The surface this nanobody covers is mostly helical, with the hydrophobic side chains of leucine, isoleucine and tryptophan lying among polar and charged ones. It belongs to LYR motif-containing protein 9, from the fish group Percomorphaceae.

The target sequence, possibly one domain of the protein: MPPLPGAELIQTSVQLYRYLLRCCRQLPSAAMQQHYRHAIRQSYNSHSDEKDPERILLMINRAVADADWILEKFFCPGDLKKCL

The starting nanobody: QVQLQESGGGLVQAGGSLRLSCTASGRTDSIAAMGWFRQAPGKDREFVAAIGEFLGVTDNAGSVKGRFTISRDNAKNTVYLQMNSLKPEDTAVYYCAASLGRGRRRVEDYDYWGQGTQVTVSS

The predicted pose of the binder on its target:
């Protein structure tokens, strides 16, 4: 399952946080949603004061890559290439 | 750009444990994932484990699942591979790798590589 639409429009930490929470709601169980919501909040708190636009974009790239991997892992177990 | 330095390899008896470390330097904020690969003599380099840099999602090759654990220390730009219940077939040069993109399992998914550290597991 691909990430939700709008990833390419993310420019700020707050927009990234909201996007990741939307991806989190797609996970198949409440336990997974709670686990990854906690992880997303911890990661956001670690990066929320970053002001450099280049570093923000790099953070967004890393975060979207993880969200994509998590969604594919839970909706396309095994070979991720088959499910894109 | 990104430099990777592995450490922690060595000689160990079967059933033993080792912990490998990989420290990244340079443009480390560009890294999306870190991984471990290994290459035994006469074989192709094969995937061992990977960890995503933002959420810490891990992935392991089936051959090491339950025995090897990848982890990271966010403050030190360092990833670890804890290798337990080692077998002679785990003997290889272990390489740390860093990916800027989305793939996690293929050699082609990784953009930067360390020089490797030898792990030898004796019977």
């Amino acid at each position: 399952m691909p990430p939700l639409p709008g990833a390419e429009l993310i420019q700020t930490s707050v927009q990234l946080y909201r996007y990741l929470l939307r991806c989190c709601r797609q996970l198949p169980s409440a336990a997974m949603q709670q686990h990854y919501r906690h992880a997303i909040r911890q990661s956001y708190n670690s990066h929320s004061d970053e002001k450099d636009p280049e570093r923000i974009l790099l953070m967004i790239n890393r975060a979207v890559a993880d969200a994509d991997w998590i969604l594919e892992k839970f909706f396309c177990p095994g070979d991720l290439k088959k499910c894109l | 750009q990104v430099q990777l330095q592995e450490s922690g390899g060595g000689l160990v008896q079967a059933g033993g444990s080792l912990r490998l470390s990989c420290t990244a330097s340079g443009r480390t904020d560009s890294i999306a994932a870190m991984g471990w690969f290994r290459q035994a003599p006469g074989k192709d380099r094969e995937f061992v484990a990977a960890i995503g840099e933002f959420l810490g999602v891990t992935d392991n090759a089936g051959s090491v699942k339950g025995r090897f654990t990848i982890s990271r220390d966010n403050a030190k730009n360092t990833v670890y591979l804890q290798m337990n219940s080692l077998k002679p077939e785990d003997t290889a040069v272990y390489y740390c790798a860093a990916s800027l993109g989305r793939g996690r399992r293929r050699v082609e998914d990784y953009d930067y590589w360390g020089q490797g550290t030898q792990v030898t597991v004796s019977s």

All structures and binding effects here are a prediction model's presumably sensible estimates, and none has been measured. Residues are numbered sequentially along each chain, not by an antibody scheme.

At the start, all three binding loops touch the target. In CDR1, binder Asp29 forms a salt bridge with target Arg55. In CDR2, binder Phe54 lies among target Leu20, Ser43, His47, Met59, Arg62 and Ala63, while binder Val57 rests against target Tyr36, Trp69 and Ile70. In CDR3, binder Arg102 and Arg104 pair with target Asp68 and Asp66, respectively. Every edit is to the binder, and each variant is built from and compared with the parent sequence, the best design so far.

## A32N and R102W

Q: What happens when A32N in CDR1 is combined with R102W in CDR3?

A: Predicted binding is about the same, so the parent sequence stays. Binder Ala32 lay against target Arg62, whereas Asn32 hydrogen-bonds to target Asn61 and touches Ala65. Binder Trp102 trades the salt bridge to target Asp68 for broader packing over Met1, Pro2, Val64, Ala65 and Asp68. Gains and losses may cancel.

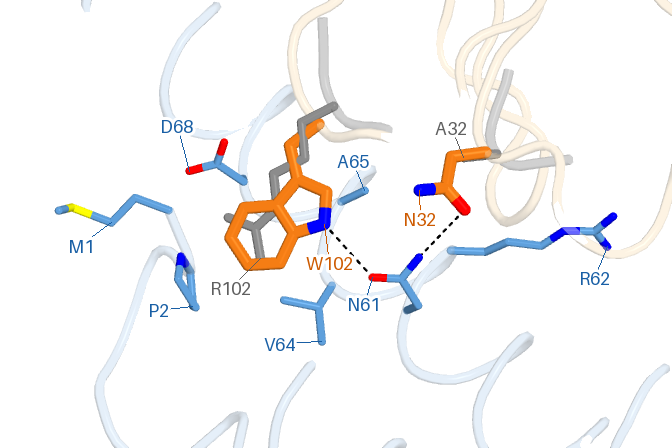
R102W and A32N, with old side chains gray, new ones orange and target residues, including Met1, Asn61 and Asp68, blue. Dashes in these pictures mark polar contacts in a single prediction; a bond that most other predictions lack is treated as absent in the text.

## D29N, L55I and D59L

Q: How does the nanobody fare with D29N in CDR1, plus L55I and D59L in CDR2?

A: It is a poorer predicted binder, with no reliable placement on the target. The edits remove the charge that paired with target Arg55, reshape the side chain against target Ala39 and Ile40, and replace an acid beside target Trp69. Any of these could be responsible.

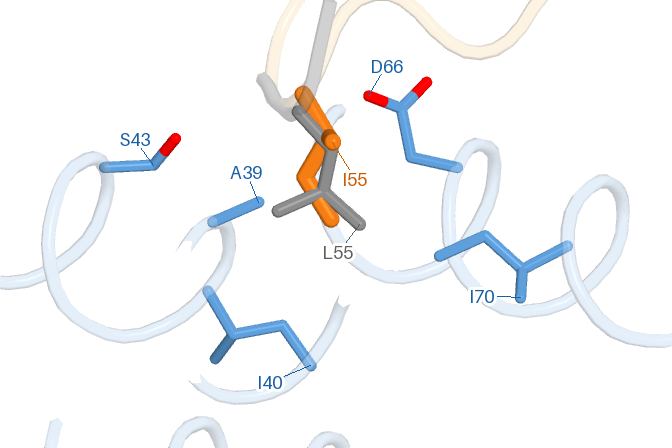
L55I near target Ala39, Ile40 and Asp66.

## R27H, F54P and R102K

Q: What follows from one edit in each loop, R27H, F54P and R102K?

A: A poorer predicted binder results, and its position is uncertain. The binder's arginines had paired with target Glu54 and Asp68, and its Phe54 had filled the site around target His47. Proline lacks both an aromatic ring and a backbone NH, making it a plausible cause, but its effect is not isolated.

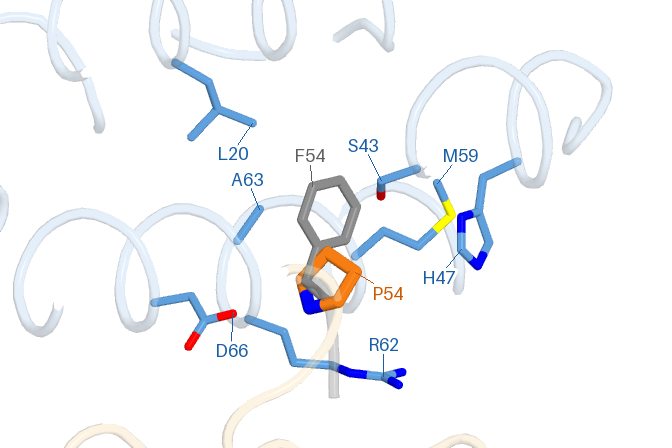
F54P among target Leu20, Ser43, His47 and Arg62.

## R102W

Q: What does the CDR3 edit R102W do alone?

A: It makes a poorer predicted binder. The charge that paired with target Asp68 is gone, and no dependable complex emerges. Since the same edit was tolerated alongside A32N, binder Asn32 probably helps support the arrangement in which the tryptophan can pack.

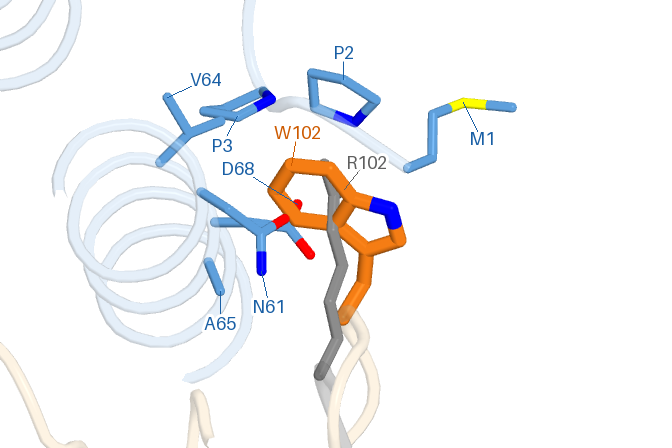
R102W near target Met1, Pro2, Val64 and Asp68.

## A32N, F54E and R102W

Q: Suppose F54E in CDR2 joins A32N and R102W. What then?

A: This variant is a far better predicted binder, and all three edits enter the parent sequence. Binder Glu54 gives up the ring's contacts with target Leu20 and Met59, but its side chain hydrogen-bonds to target Ser43 and His47 and forms a salt bridge with Arg62. Binder Asn32 again bonds to target Asn61, and binder Trp102 covers the patch around target Pro2 and Val64.

Only F54E separates this from the first variant, so it accounts for the gain in this background. A carboxylate apparently satisfies polar groups that the phenyl ring could only lie against.

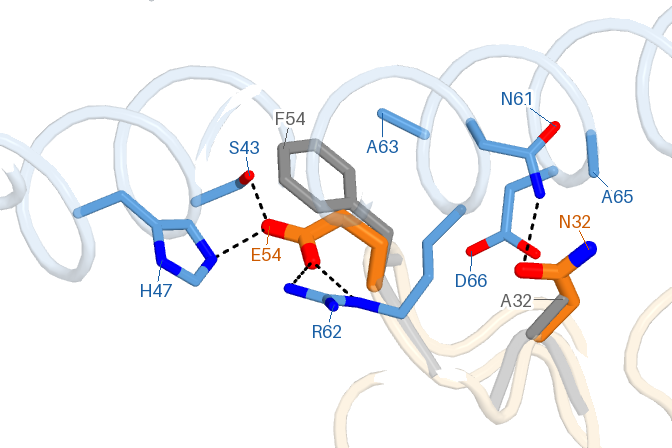
F54E and A32N with target Ser43, His47, Asn61 and Arg62.

## E54Q

Q: How does E54Q, from acid to amide in CDR2, compare?

A: The variant is a far poorer predicted binder and cannot be placed with confidence. Glutamine has nearly the shape of glutamate and can hydrogen-bond, but cannot form the salt bridge with target Arg62. A polar side chain of this size seems to need the negative charge.

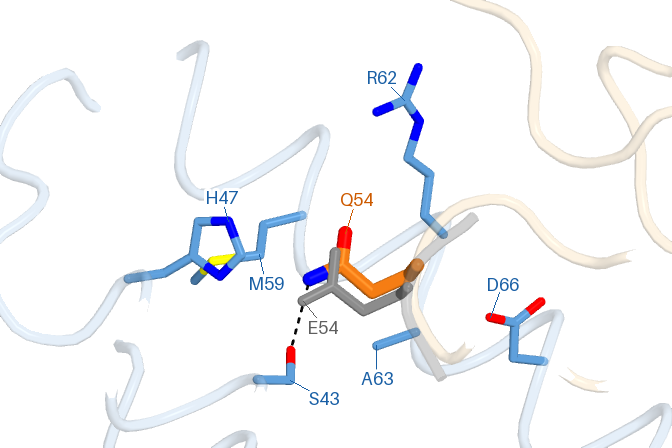
E54Q near target Ser43, His47 and Arg62.

## S30E and R104G

Q: What comes of pairing S30E in CDR1 with R104G in CDR3?

A: The pair gives a far poorer predicted binder, without a trustworthy pose. Binder Ser30 only grazed target Leu58, while binder Arg104 paired with target Asp66 and lay against Trp69. Glycine removes that side chain and may loosen the loop, though the added acid could also contribute.

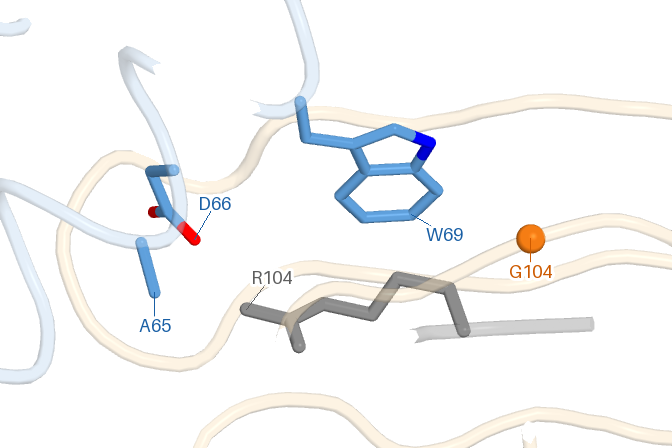
R104G beside target Ala65, Asp66 and Trp69.

## D59E

Q: D59E lengthens a CDR2 acid by one carbon. What is the effect?

A: The variant is a better predicted binder, and the edit is carried forward. Binder Asp59 simply rested on target Trp69, while glutamate keeps that contact and adds a hydrogen bond to it. The extra reach probably improves the fit against the indole, though the bond itself need not be the whole reason.

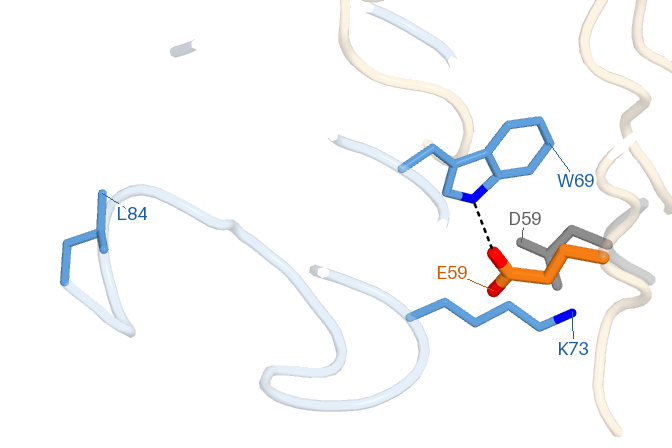
D59E with target Trp69, Lys73 and Leu84.

## E53M and R104K

Q: Where do E53M in CDR2 and R104K in CDR3 take the design?

A: They yield a better predicted binder, which becomes the parent sequence. Binder position 53 only brushes target Arg62 and Asp66, before and after. Binder Lys104 stays against target Trp69 but loses the salt bridge to Asp66. These contacts do not explain the gain. Removing an acid near target Asp66 might ease repulsion, but neither edit is tested alone.

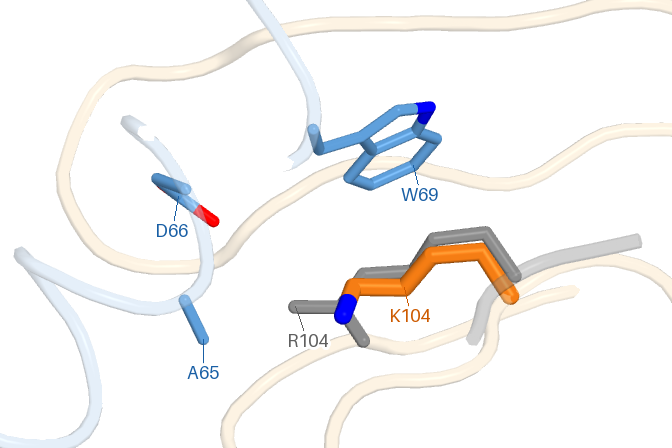
R104K beside target Ala65, Asp66 and Trp69.

## A50S and L55Y

Q: What if CDR2 takes on two hydroxyl groups through A50S and L55Y?

A: The result is a far poorer predicted binder. Binder Ser50 touches target Trp69 as alanine did, and binder Tyr55 keeps leucine's contacts while adding target Ala39. Next door, however, binder Glu54 loses its hydrogen bond to target His47 and its salt bridge with Arg62. The bulky ring may displace its neighbour, although A50S could share the blame.

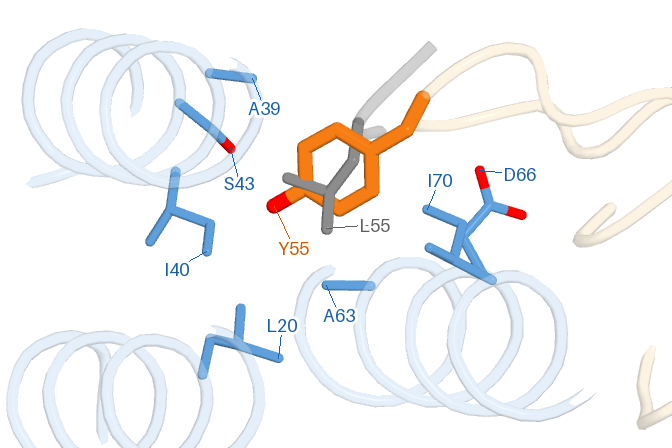
L55Y among target Ala39, Ile40, Asp66 and Ile70.

## D29S, E54Y and L55K

Q: How does D29S in CDR1 work out with E54Y and L55K in CDR2?

A: This is a far poorer predicted binder, for which no convincing complex appears. The acids that paired with target Arg55 and Arg62 are gone, and a charged lysine replaces the leucine against target Ile40 and Ile70. The CDR2 edits look the likelier causes, but their effects cannot be separated.

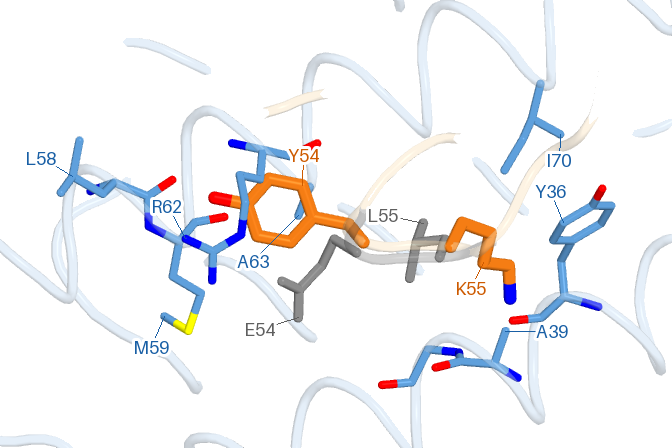
E54Y and L55K, with the variant laid onto the earlier design's pose, near target Ile40, Arg62 and Ile70.

## N32Y, W102G and K104R

Q: What do N32Y in CDR1 and W102G and K104R in CDR3 do together?

A: They produce a poorer predicted binder. Binder Tyr32 touches target Asn61 without asparagine's hydrogen bond, and binder Gly102 vacates the patch that tryptophan covered. Binder Arg104 stays on target Trp69 and gains a salt bridge with Glu72, apparently too little to offset those losses.

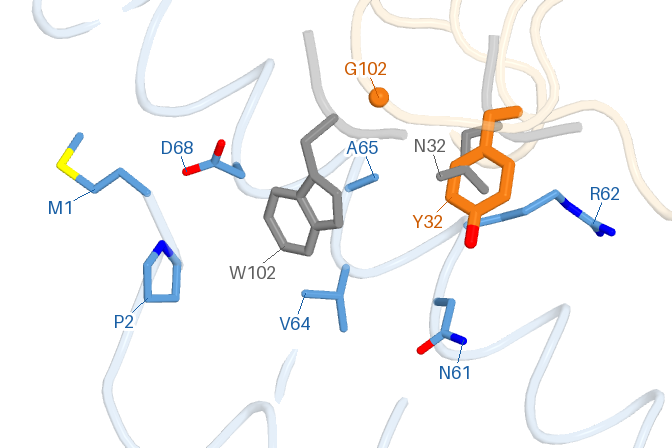
N32Y and W102G with target Met1, Pro2, Asn61 and Ala65.

## D29E, I31L and I51V

Q: What is the effect of three conservative edits, D29E and I31L in CDR1 and I51V in CDR2?

A: The variant is about as good a predicted binder as the parent sequence, which is retained. Binder Glu29 loses the salt bridge to target Arg55, but touches Leu58 and keeps the backbone hydrogen bond to Arg62. Binder positions 31 and 51 remain at the margin of the interface. That salt bridge therefore looks replaceable.

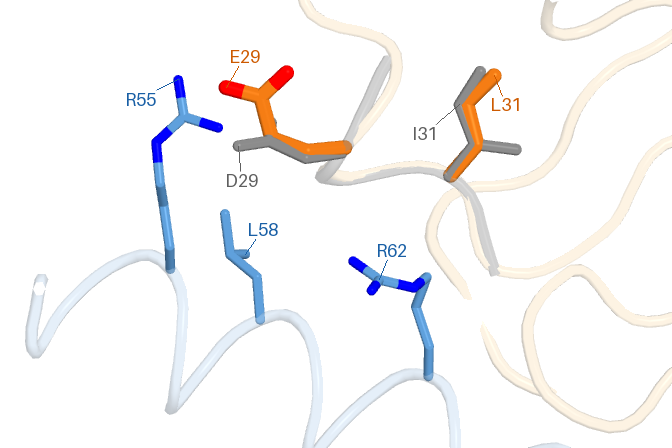
D29E and I31L near target Arg55, Leu58 and Arg62.

## S30F, E54Y and G56S

Q: How does the design respond to S30F in CDR1 with E54Y and G56S in CDR2?

A: It becomes a poorer predicted binder. Binder Phe30 makes fuller contact with target Leu58, and binder position 56 still only skims target Asp66. Binder Tyr54 reaches target Leu16, Leu20 and Met59, but lacks glutamate's side-chain bonds to Ser43, His47 and Arg62. Wider packing seems to be an incomplete substitute for that polar network, though the other edits may matter too.

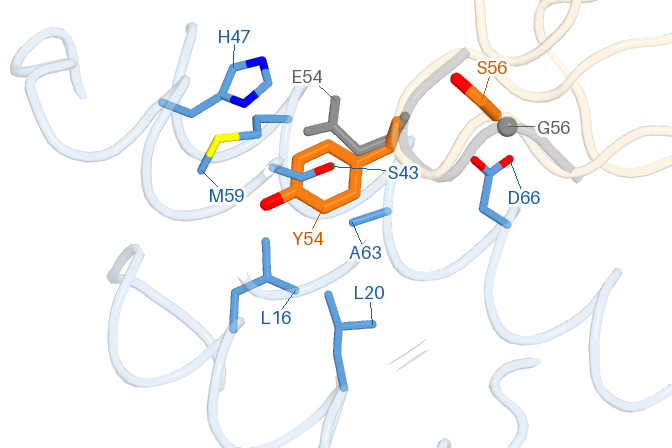
E54Y and G56S with target Leu16, Leu20, His47 and Asp66.

## G101P

Q: What happens when G101P puts a proline into CDR3?

A: A far poorer predicted binder emerges. Neither residue makes lasting contact with the target, and binder Lys104 even gains a salt bridge with target Glu72, so the contacts offer no explanation. Proline may forbid a backbone shape that the loop needs beside binder Trp102.

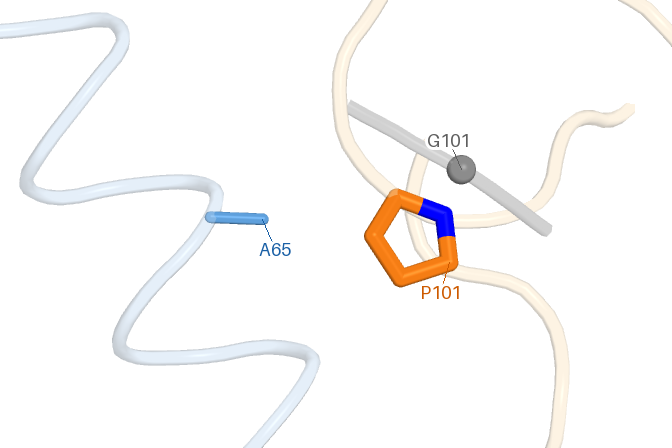
G101P near target Ala65.

## R105L

Q: R105L swaps a charged CDR3 side chain for a hydrophobic one. How does it fare?

A: It is neither a clearly better nor a clearly poorer predicted binder, and is not kept. Binder Arg105 paired with target Glu72, whereas leucine finds no steady partner. Binder Glu59 also loses its hydrogen bond to target Trp69, so neither interaction appears essential in this background.

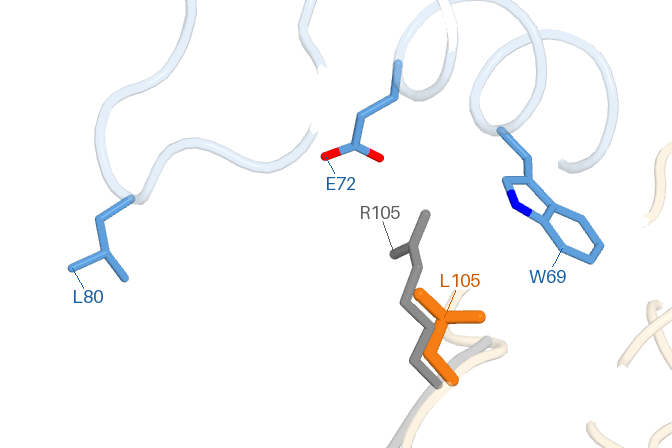
R105L with target Trp69, Glu72 and Leu80.

## G52H and G101T

Q: What if two glycines acquire side chains, through G52H in CDR2 and G101T in CDR3?

A: The variant is a far poorer predicted binder. Where the glycines made little or no contact, binder His52 hydrogen-bonds to target Asp66 and meets Trp69, and binder Thr101 touches target Asn61 and Arg62. But the nanobody shifts: its Asp29 loses target Arg55 and Arg62, and its Glu54 loses the hydrogen bond to target Ser43. Either new side chain may crowd the original fit.

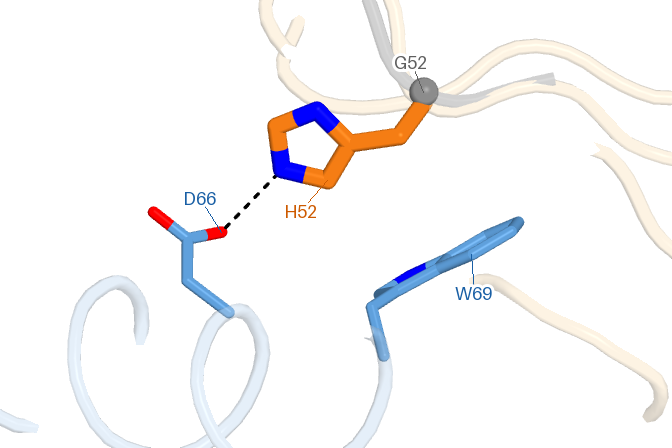
G52H, with the old binder laid onto the new pose, beside target Asp66 and Trp69.

## T58Y

Q: What does T58Y, an aromatic edit in CDR2, change?

A: Predicted binding is essentially unchanged, and the parent sequence stands. Binder position 58 keeps its backbone hydrogen bond to target Lys73, which may explain why the side chain matters little. Binder Glu59 loses its packing against target Trp69 at no evident cost.

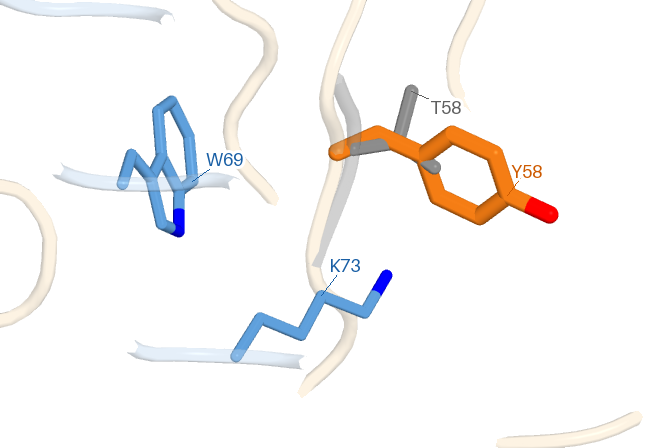
T58Y near target Trp69 and Lys73.

## A50V and G52N

Q: How does enlarging two small CDR2 residues, by A50V and G52N, turn out?

A: It gives a far poorer predicted binder. Binder Val50 still meets target Trp69, and binder Asn52 leans on that ring and hydrogen-bonds to target Asp66. The pose moves, however, parting binder Glu54 from target Ser43 and binder Asp29 from target Arg55, and bringing binder Glu59 near the like charge of target Glu72. New contacts, including a salt bridge from binder Arg27 to target Glu54, do not compensate. Both variants that enlarge binder Gly52 shift the pose, which suggests little room there, though neither isolates it.

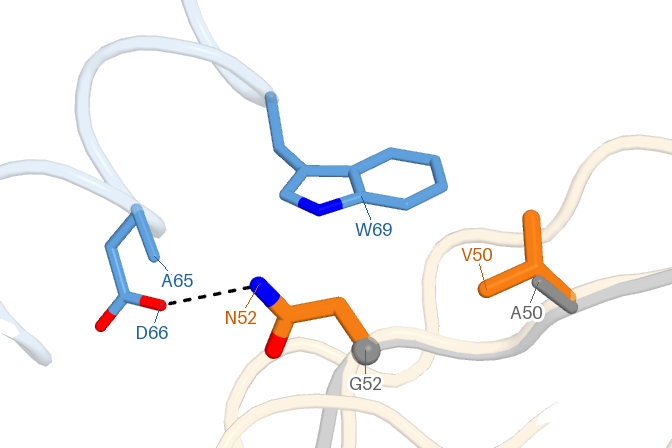
G52N and A50V, with the old binder laid onto the new pose, near target Ala65, Asp66 and Trp69.

## The resulting design

The best design overall is the variant that introduced E53M and R104K, which also carries A32N, F54E, D59E and R102W. It is a far better predicted binder than the starting nanobody, and its interface is modelled with confidence.

Its sequence: QVQLQESGGGLVQAGGSLRLSCTASGRTDSINAMGWFRQAPGKDREFVAAIGMELGVTENAGSVKGRFTISRDNAKNTVYLQMNSLKPEDTAVYYCAASLGWGKRRVEDYDYWGQGTQVTVSS

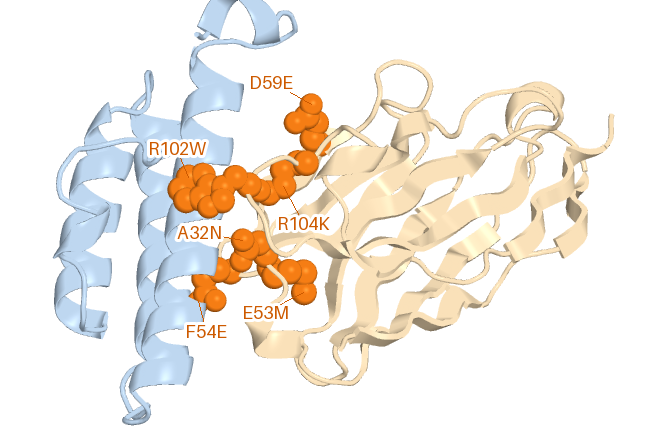
The whole final complex, with the target pale blue, the binder pale orange and side chains that differ from the start as orange spheres.

## What this target wants

The predictions most clearly favor glutamate at binder position 54, where it engages target Ser43, His47 and Arg62. Glutamine is a far poorer substitute, and designs with an aromatic ring there also trail. They favor binder Asn32 and Trp102 as a pair, with the amide bonding to target Asn61 and the ring covering the target's N-terminus, Val64 and Ala65. The tryptophan is unfavorable when introduced alone.

Around target Trp69, the favored binder residues are a small Ala50, glutamate over aspartate at 59, and a long side chain at 104, where lysine does best in company with Met53. Binder Leu55 and Val57 supply aliphatic packing against target Ile70, with the leucine also reaching Ile40. Binder positions 58 and 105 look more permissive, and the salt bridges to target Arg55 and Glu72 appear dispensable.

The predictions argue against proline at binder position 101 and, less directly because those edits came in combinations, against enlarging Gly52 or replacing Leu55. Above all, they disfavor designs that gain new contacts while disturbing the polar network around binder Glu54.